Client: A phenylalanine sits on a strand in this site, beside a helix. The target is 4a-hydroxytetrahydrobiopterin dehydratase from Rhodobacterales, and the binder is a nanobody.

Target: MSVTAATPSDWKTVGKTASITRRFEFPDYARTSAFLDRVNALSEETGLFPDLGFAATYVNVTIPDDPERDQFALRINEAYAEGAE

Starting nanobody: QVQLQESGGGLVQPGGSLRLSCAASGLTSSIKIMGWFRQAPGKEREFVAMIRWSDGSTDYADSVKGRFTISRDNGKNTVYLQMDSLKPEDTAVYYCAATRYNLYPEGRIYHFSSWGQGTQVTVSS

Structure prediction before any mutation:
Amino acid sequence: MSVTAATPSDWKTVGKTASITRRFEFPDYARTSAFLDRVNALSEETGLFPDLGFAATYVNVTIPDDPERDQFALRINEAYAEGAE
Amino acid sequence: QVQLQESGGGLVQPGGSLRLSCAASGLTSSIKIMGWFRQAPGKEREFVAMIRWSDGSTDYADSVKGRFTISRDNGKNTVYLQMDSLKPEDTAVYYCAATRYNLYPEGRIYHFSSWGQGTQVTVSS
């Protein structure tokens, strides 16, 4: 039995695949890069590697359908909030 | 976990050629992209080339386009960098890199997670 919450409201479902995606914005590349490093740490811990589209000031994260999808999305939101502070 | 081992570096005259190899071991079935970076003394590490596993697509830094070719073996655990028409400015330590992410960067801002130890390429007359 999963203890997961529903898909976080700031993530959108992508097509028929049940993947979800969210775009994250940053004021500069240093913050974008730090966020990517925090995502990497989460991926190494969980084994879940999302698709990443990015440039100097944004990252589009797309998480495939996975039993841990929604929980992973919440942790990515937390990693983003850490960089905003 | 992916371990990478480069080979094939050396000393070559301008206009010459070298072929670098990178063997991957460990969790190789999860690799999505492999590539090559280089770092010259006093400079930042820079992107050279990459190959995507899913469709074989490649990308190259402008400074090497038309001269370098990245390729992979059918076994999916070795990539090669064929370097032709070498110039002194190609002198650097060349690093193999791999990622378990599908990355879609705007521009060539690649963020890889696994790195080899590097192999020296020296182009000198």

How do they meet?

Consultant: The structures and binding effects here, however believable, are computed rather than measured. Numbering each chain sequentially, that residue is target Phe54. The binder's CDR3 loop pairs backbone to backbone with it and Leu52, while flanking side chains reach the target helix.

Client: The first trial mutates binder asparagine 102 to arginine. What happens?

Consultant: Asn102 hydrogen-bonds to target Asp51 and the Leu52 backbone. Predicted binding is about the same. Arginine keeps the backbone pairing and forms a salt bridge with Asp51, apparently an even trade. The starting design remains the current lead.

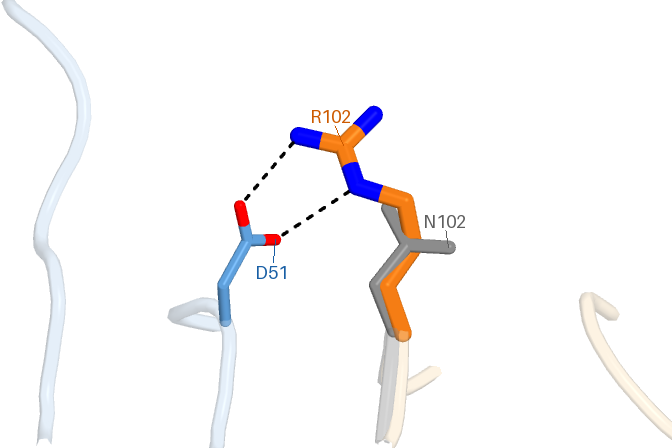
Asparagine 102 to arginine beside target Asp51, with the old side chain gray, the new orange and the target blue. Throughout, dashed lines are the polar contacts of just the one model drawn; the text follows the consensus of the predictions, so the two can differ.

Client: And glutamate 106 to aspartate?

Consultant: Glu106 pairs with the target's Phe54 backbone, touches Ala55 and hydrogen-bonds to Tyr58. Expected affinity hardly moves. Contact with Ala55 goes, as does binder Pro105's with Phe54, but the hydrogen bonds survive, which may suffice.

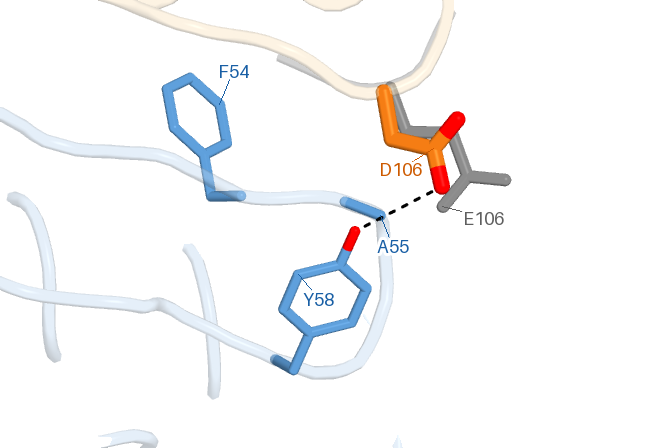
Glutamate 106 to aspartate, with target Phe54, Ala55 and Tyr58.

Client: What about asparagine 102 to phenylalanine, tyrosine 104 to leucine and glutamate 106 to isoleucine together?

Consultant: All three original residues pair with the target strand, and Asn102 and Tyr104 also rest against its Asp51. The predicted loss is large. No reliable bound arrangement emerges, and no single mutation can be blamed.

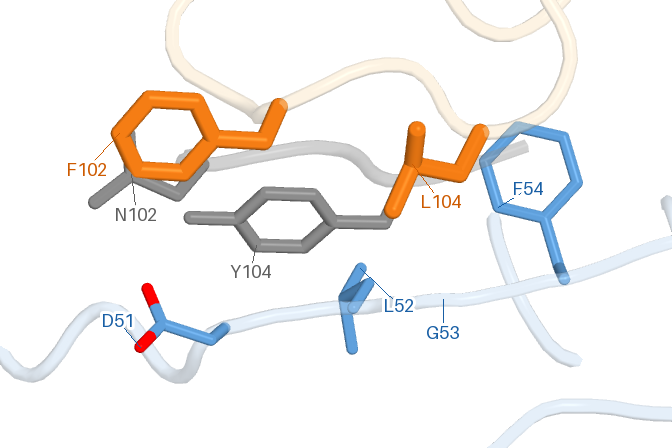
Tyrosine 104 to leucine and asparagine 102 to phenylalanine, along target Asp51 through Phe54.

Client: How does histidine 111 to threonine fare?

Consultant: His111 lies against target Ser33, Leu36 and Phe54 and hydrogen-bonds to Asp37. Predicted binding is essentially unchanged. Threonine makes no lasting contact, and binder Tyr101 and Ile109 lose interactions too, so the contacts don't explain this tolerance.

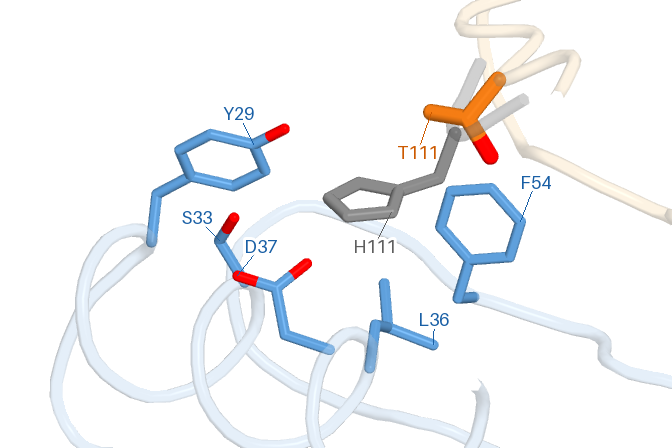
Histidine 111 to threonine, with target Ser33, Leu36, Asp37 and Phe54.

Client: And isoleucine 109 to valine?

Consultant: Ile109 touches target Tyr29 and Ala56. The mutation is expected to reduce affinity. The resulting pose is uncertain, but valine, a carbon shorter, may not reach that patch.

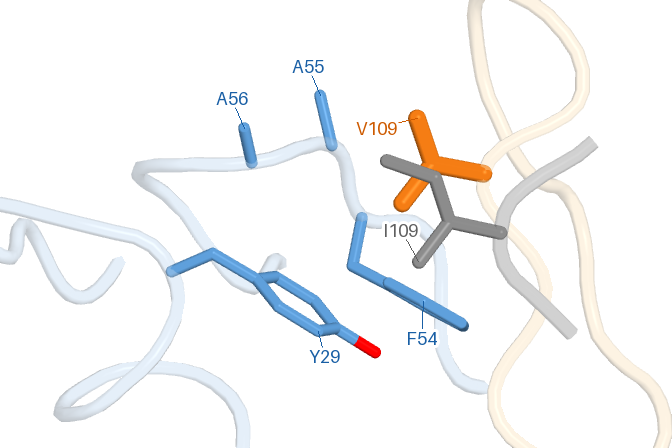
Isoleucine 109 to valine, near target Tyr29 and Ala56.

Client: Suppose arginine 100 to glycine joins asparagine 102 to arginine and glutamate 106 to aspartate?

Consultant: Arg100 leans on target Phe49, while the others pair with the strand. Predicted binding is weaker, without a dependable structure. The latter two mutations are neutral alone, so suspicion falls on glycine, which removes a side chain and adds flexibility, though a combined effect is possible.

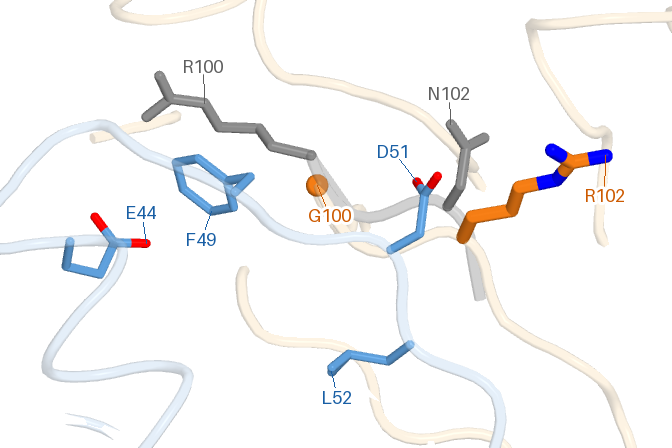
Asparagine 102 to arginine and arginine 100 to glycine, with target Glu44, Phe49, Asp51 and Leu52.

Client: What does asparagine 102 to aspartate do?

Consultant: It replaces the amide that bonds to target Asp51, and is predicted to diminish binding. The new contacts are unclear, but neighboring negative charges plausibly repel, which fits the tolerance for arginine.

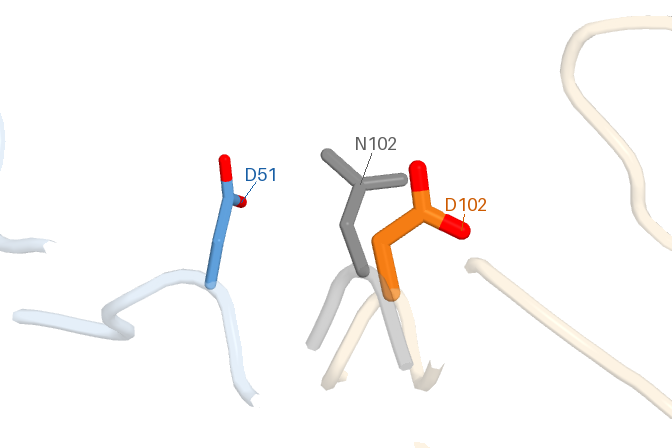
Asparagine 102 to aspartate beside target Asp51.

Client: And tyrosine 104 to valine?

Consultant: Tyr104 rests on target Asp51 and pairs with the backbones of Leu52 and Phe54. This trial gives a predicted loss and no settled pose. Valine generally suits strands, so the missing ring may be what matters.

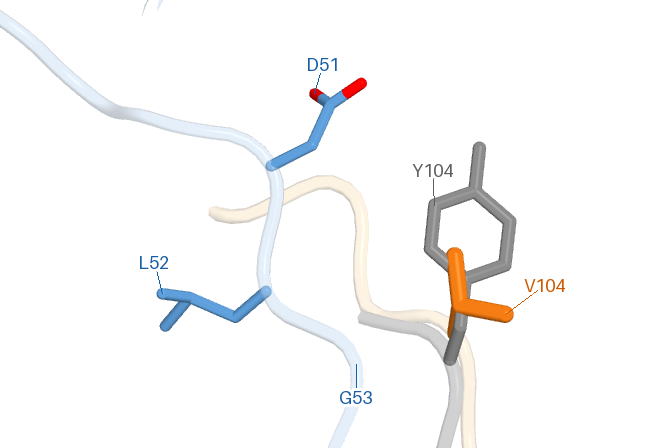
Tyrosine 104 to valine, with target Asp51, Leu52 and Gly53.

Client: What about glutamate 106 to valine?

Consultant: Glu106 meets target Phe54, Ala55 and Tyr58. Predicted affinity stays about level. Valine keeps the backbone bond and the Ala55 contact, although the Tyr58 bond disappears, along with binder Asn102's bond to Asp51. The backbone seems more important here than the charge.

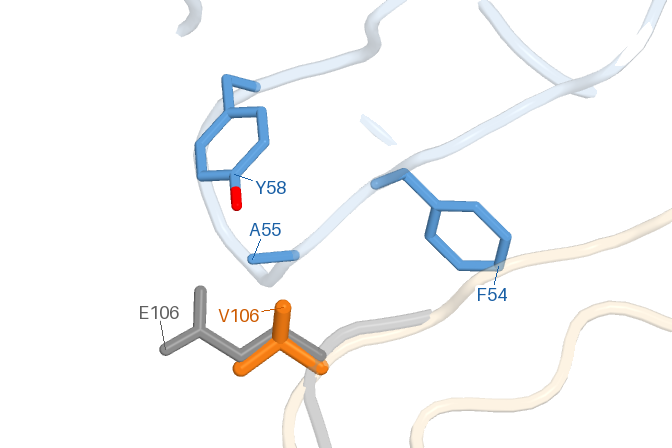
Glutamate 106 to valine, with target Phe54, Ala55 and Tyr58.

Client: And asparagine 102 to tyrosine?

Consultant: Asn102 sits against target Asp51 while pairing with Leu52. Predicted binding is much weaker. With no trustworthy pose, I can only infer that a rigid ring fits poorly where flexible arginine can adapt.

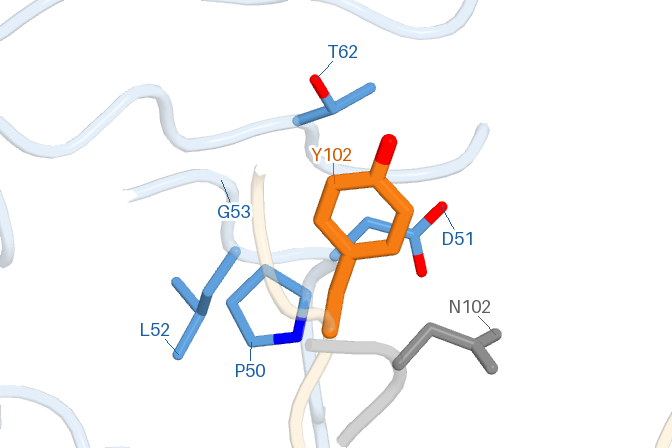
Asparagine 102 to tyrosine, overlaid on the earlier pose, near target Pro50 through Gly53 and Thr62.

Client: How about proline 105 to valine?

Consultant: Pro105 contacts target Phe54. The mutation is predicted to boost binding, and this design becomes the current lead. Valine still touches Phe54, while binder Asn102 loses its Asp51 bond and Ile109 its Ala56 contact. Those changes don't explain the gain; perhaps valine better suits a strand-like backbone.

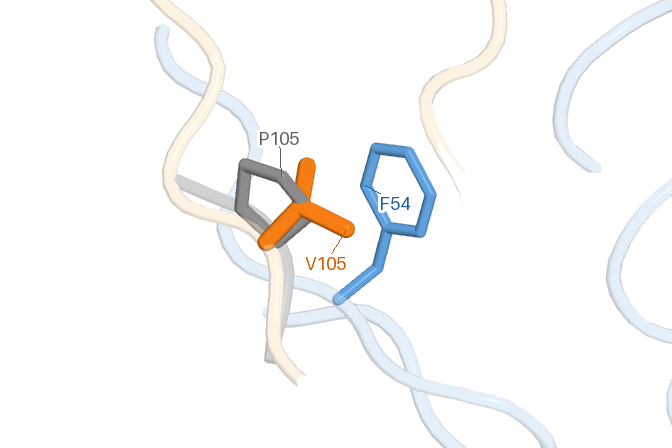
Proline 105 to valine beside target Phe54.

Client: On that background, what does tyrosine 101 to valine do?

Consultant: Tyr101 nestles among target Asn40, Ser43, Phe49, Pro50 and Leu52, hydrogen-bonding to Asn40, Ser43 and the Val39 backbone. The change is expected to reduce affinity sharply. No clear pose remains, and valine probably cannot fill this pocket between helix and strand.

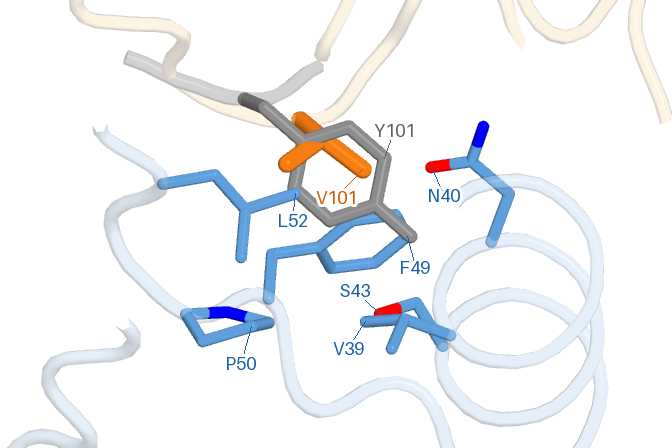
Tyrosine 101 to valine, among target Val39, Asn40, Ser43, Phe49, Pro50 and Leu52.

Client: And arginine 100 to glycine, tyrosine 101 to phenylalanine and asparagine 102 to arginine together?

Consultant: The originals meet the target's Phe49, pocket and Leu52 backbone, respectively. There is a large predicted loss. The binder cannot be placed reliably, and this trial doesn't separate the mutations, though glycine may again loosen the loop.

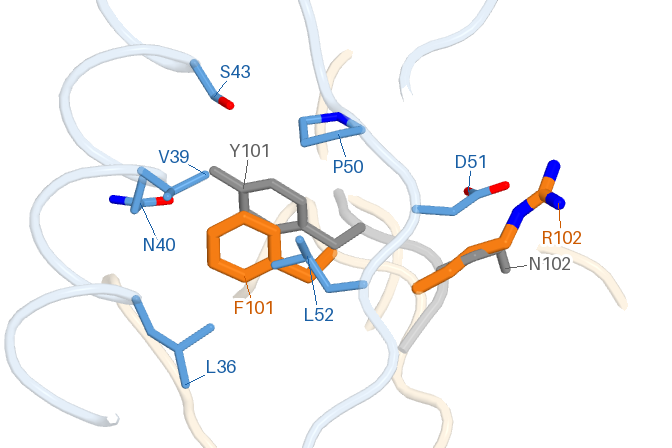
Tyrosine 101 to phenylalanine and asparagine 102 to arginine, near target Asn40, Ser43, Asp51 and Leu52.

Client: What about leucine 103 to arginine?

Consultant: Leu103 lies against target Leu52 and Phe54. Predicted binding is far weaker. The geometry is uncertain, but putting a charge on that hydrophobic patch is probably costly.

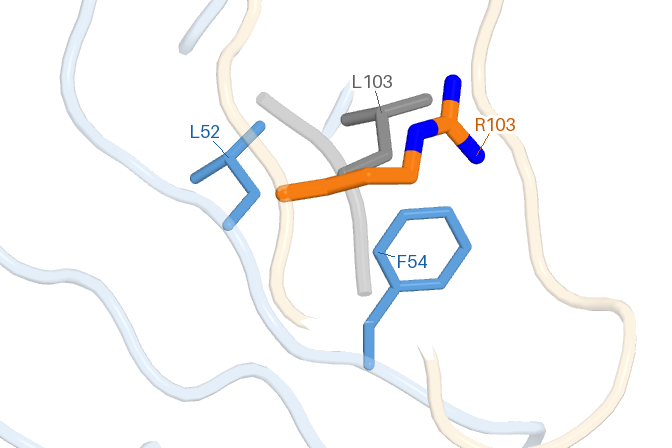
Leucine 103 to arginine, overlaid on the earlier pose, with target Leu52 and Phe54.

Client: And tyrosine 101 to phenylalanine alone?

Consultant: Tyr101 occupies the pocket, bonding to target Val39, Asn40 and Ser43. Removing its hydroxyl is expected to enhance affinity, and Phe101 joins Val105 in the current lead. The hydrogen bonds vanish, but the ring keeps its neighbors and now presses against Val39, while binder His111 settles against Asp37 and Glu106 leaves Ala55. The hydroxyl's bonds may not have repaid the cost of taking it out of water.

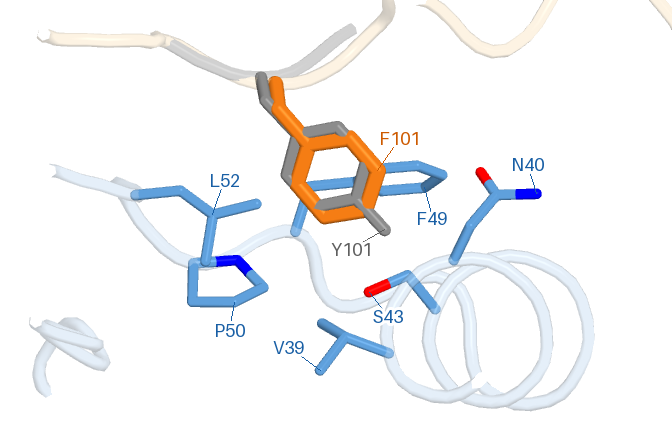
Tyrosine 101 to phenylalanine, among target Val39, Asn40, Ser43, Phe49, Pro50 and Leu52.

Client: What about serine 29 to aspartate, tryptophan 53 to arginine and tyrosine 110 to tryptophan?

Consultant: Binder Ser29 in CDR1 and Trp53 in CDR2 have no persistent target contact, and Tyr110 only grazes target Phe54. The result is a predicted gain, so all three enter the current lead. None of the new residues steadily touches the target. Binder Asn102 regains its Asp51 bond and His111 eases off Asp37, but the cause is unclear and the credit cannot be divided.

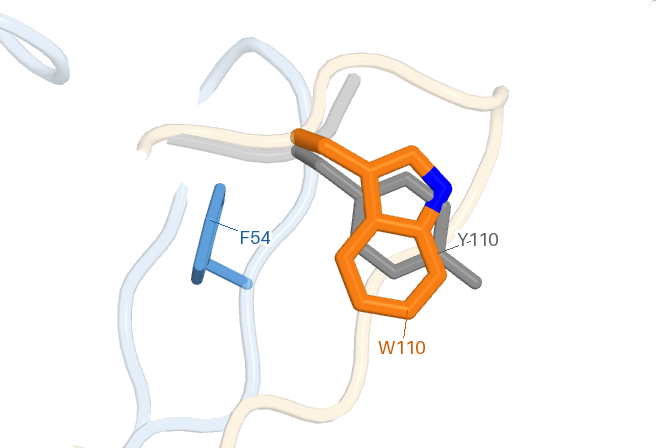
Tyrosine 110 to tryptophan near target Phe54.

Client: And arginine 100 to glycine, phenylalanine 101 to tyrosine and asparagine 102 to arginine?

Consultant: Arg100 now forms a salt bridge with target Glu44 besides touching Phe49, Phe101 fills the pocket, and Asn102 bonds to Asp51 and Leu52. The combination is predicted to diminish binding greatly. Glycine has no stable contact, and Arg102 keeps the backbone pairing but meets Asp51 without a salt bridge. Tyrosine touches Asn40 and Leu52 and bonds to the Leu36 backbone, suggesting a displaced ring.

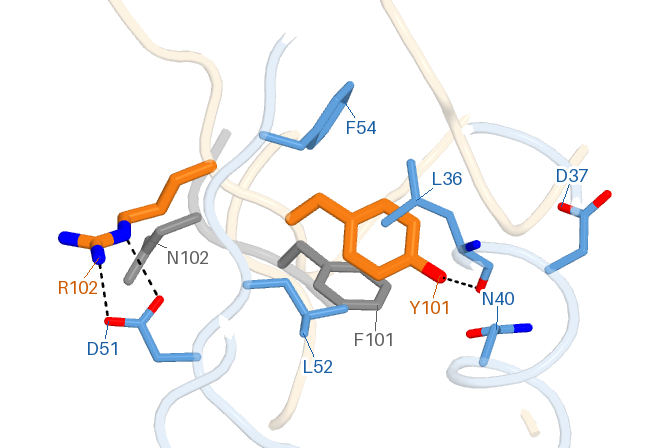
Phenylalanine 101 to tyrosine and asparagine 102 to arginine, with the old binder overlaid on the new pose, near target Leu36, Asn40, Asp51 and Leu52.

Client: How do phenylalanine 101 to leucine, isoleucine 109 to leucine and serine 113 to glutamate fare?

Consultant: Phe101 sits in the pocket, Ile109 now touches target Tyr29, Phe54, Ala55 and Ala56, and Ser113 brushes Asn40. Predicted binding is much weaker. Leu101 reaches only Asn40 and Leu52, Leu109 only Tyr29 and Ala56, and Glu113 approaches target Glu44. Looser packing and charge repulsion could both contribute.

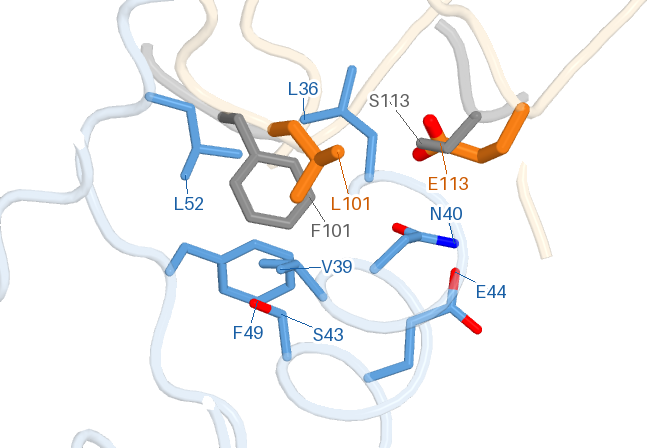
Phenylalanine 101 to leucine and serine 113 to glutamate, near target Asn40, Glu44, Phe49 and Leu52.

Client: And phenylalanine 101 to serine?

Consultant: The ring spans the pocket from target Val39 to Leu52. Replacing it brings a predicted loss. Serine hydrogen-bonds to the Pro50 backbone, while binder Ser113 gains contact with Asn40 and His111 loses a bond to Ser33. The new interactions probably cannot compensate for a vacated pocket.

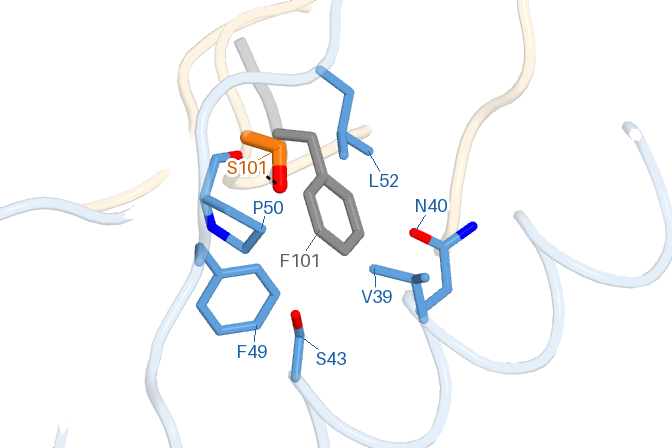
Phenylalanine 101 to serine, among target Val39, Asn40, Ser43, Phe49, Pro50 and Leu52.

Client: Where does that leave the design?

Consultant: The best overall carries proline 105 to valine, tyrosine 101 to phenylalanine, serine 29 to aspartate, tryptophan 53 to arginine and tyrosine 110 to tryptophan. Its predicted binding is far stronger than the starting design's, and its interface is modelled with confidence.

Final nanobody: QVQLQESGGGLVQPGGSLRLSCAASGLTDSIKIMGWFRQAPGKEREFVAMIRRSDGSTDYADSVKGRFTISRDNGKNTVYLQMDSLKPEDTAVYYCAATRFNLYVEGRIWHFSSWGQGTQVTVSS

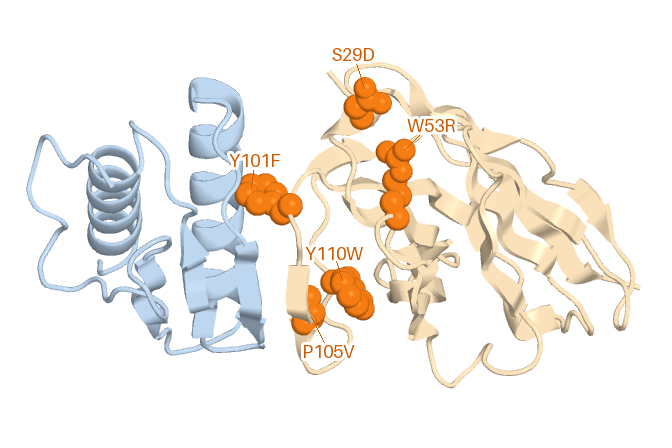
The final complex, with the target pale blue, the binder pale orange and the changed side chains as orange spheres.

Client: So what does this target want from a binder?

Consultant: The predictions favor a CDR3 whose backbone at 102, 104 and 106 pairs with target Leu52 and Phe54. Around that pairing, they favor phenylalanine at 101 for the pocket, hydrophobic Leu103 and Val105 against target Phe54, tyrosine at 104, and isoleucine at 109 against target Tyr29. Binder Arg100, by target Glu44 and Phe49, seems worth keeping, though it is never changed alone. Position 102 accepts asparagine or, as a lone mutation, arginine; 106 tolerates aspartate or valine, and 111 threonine.

They disfavor small side chains at 101, aspartate or tyrosine at 102, arginine at 103, and valine at 104 or 109. Glycine at 100 and glutamate at 113 also look risky, on the evidence of combined mutations only.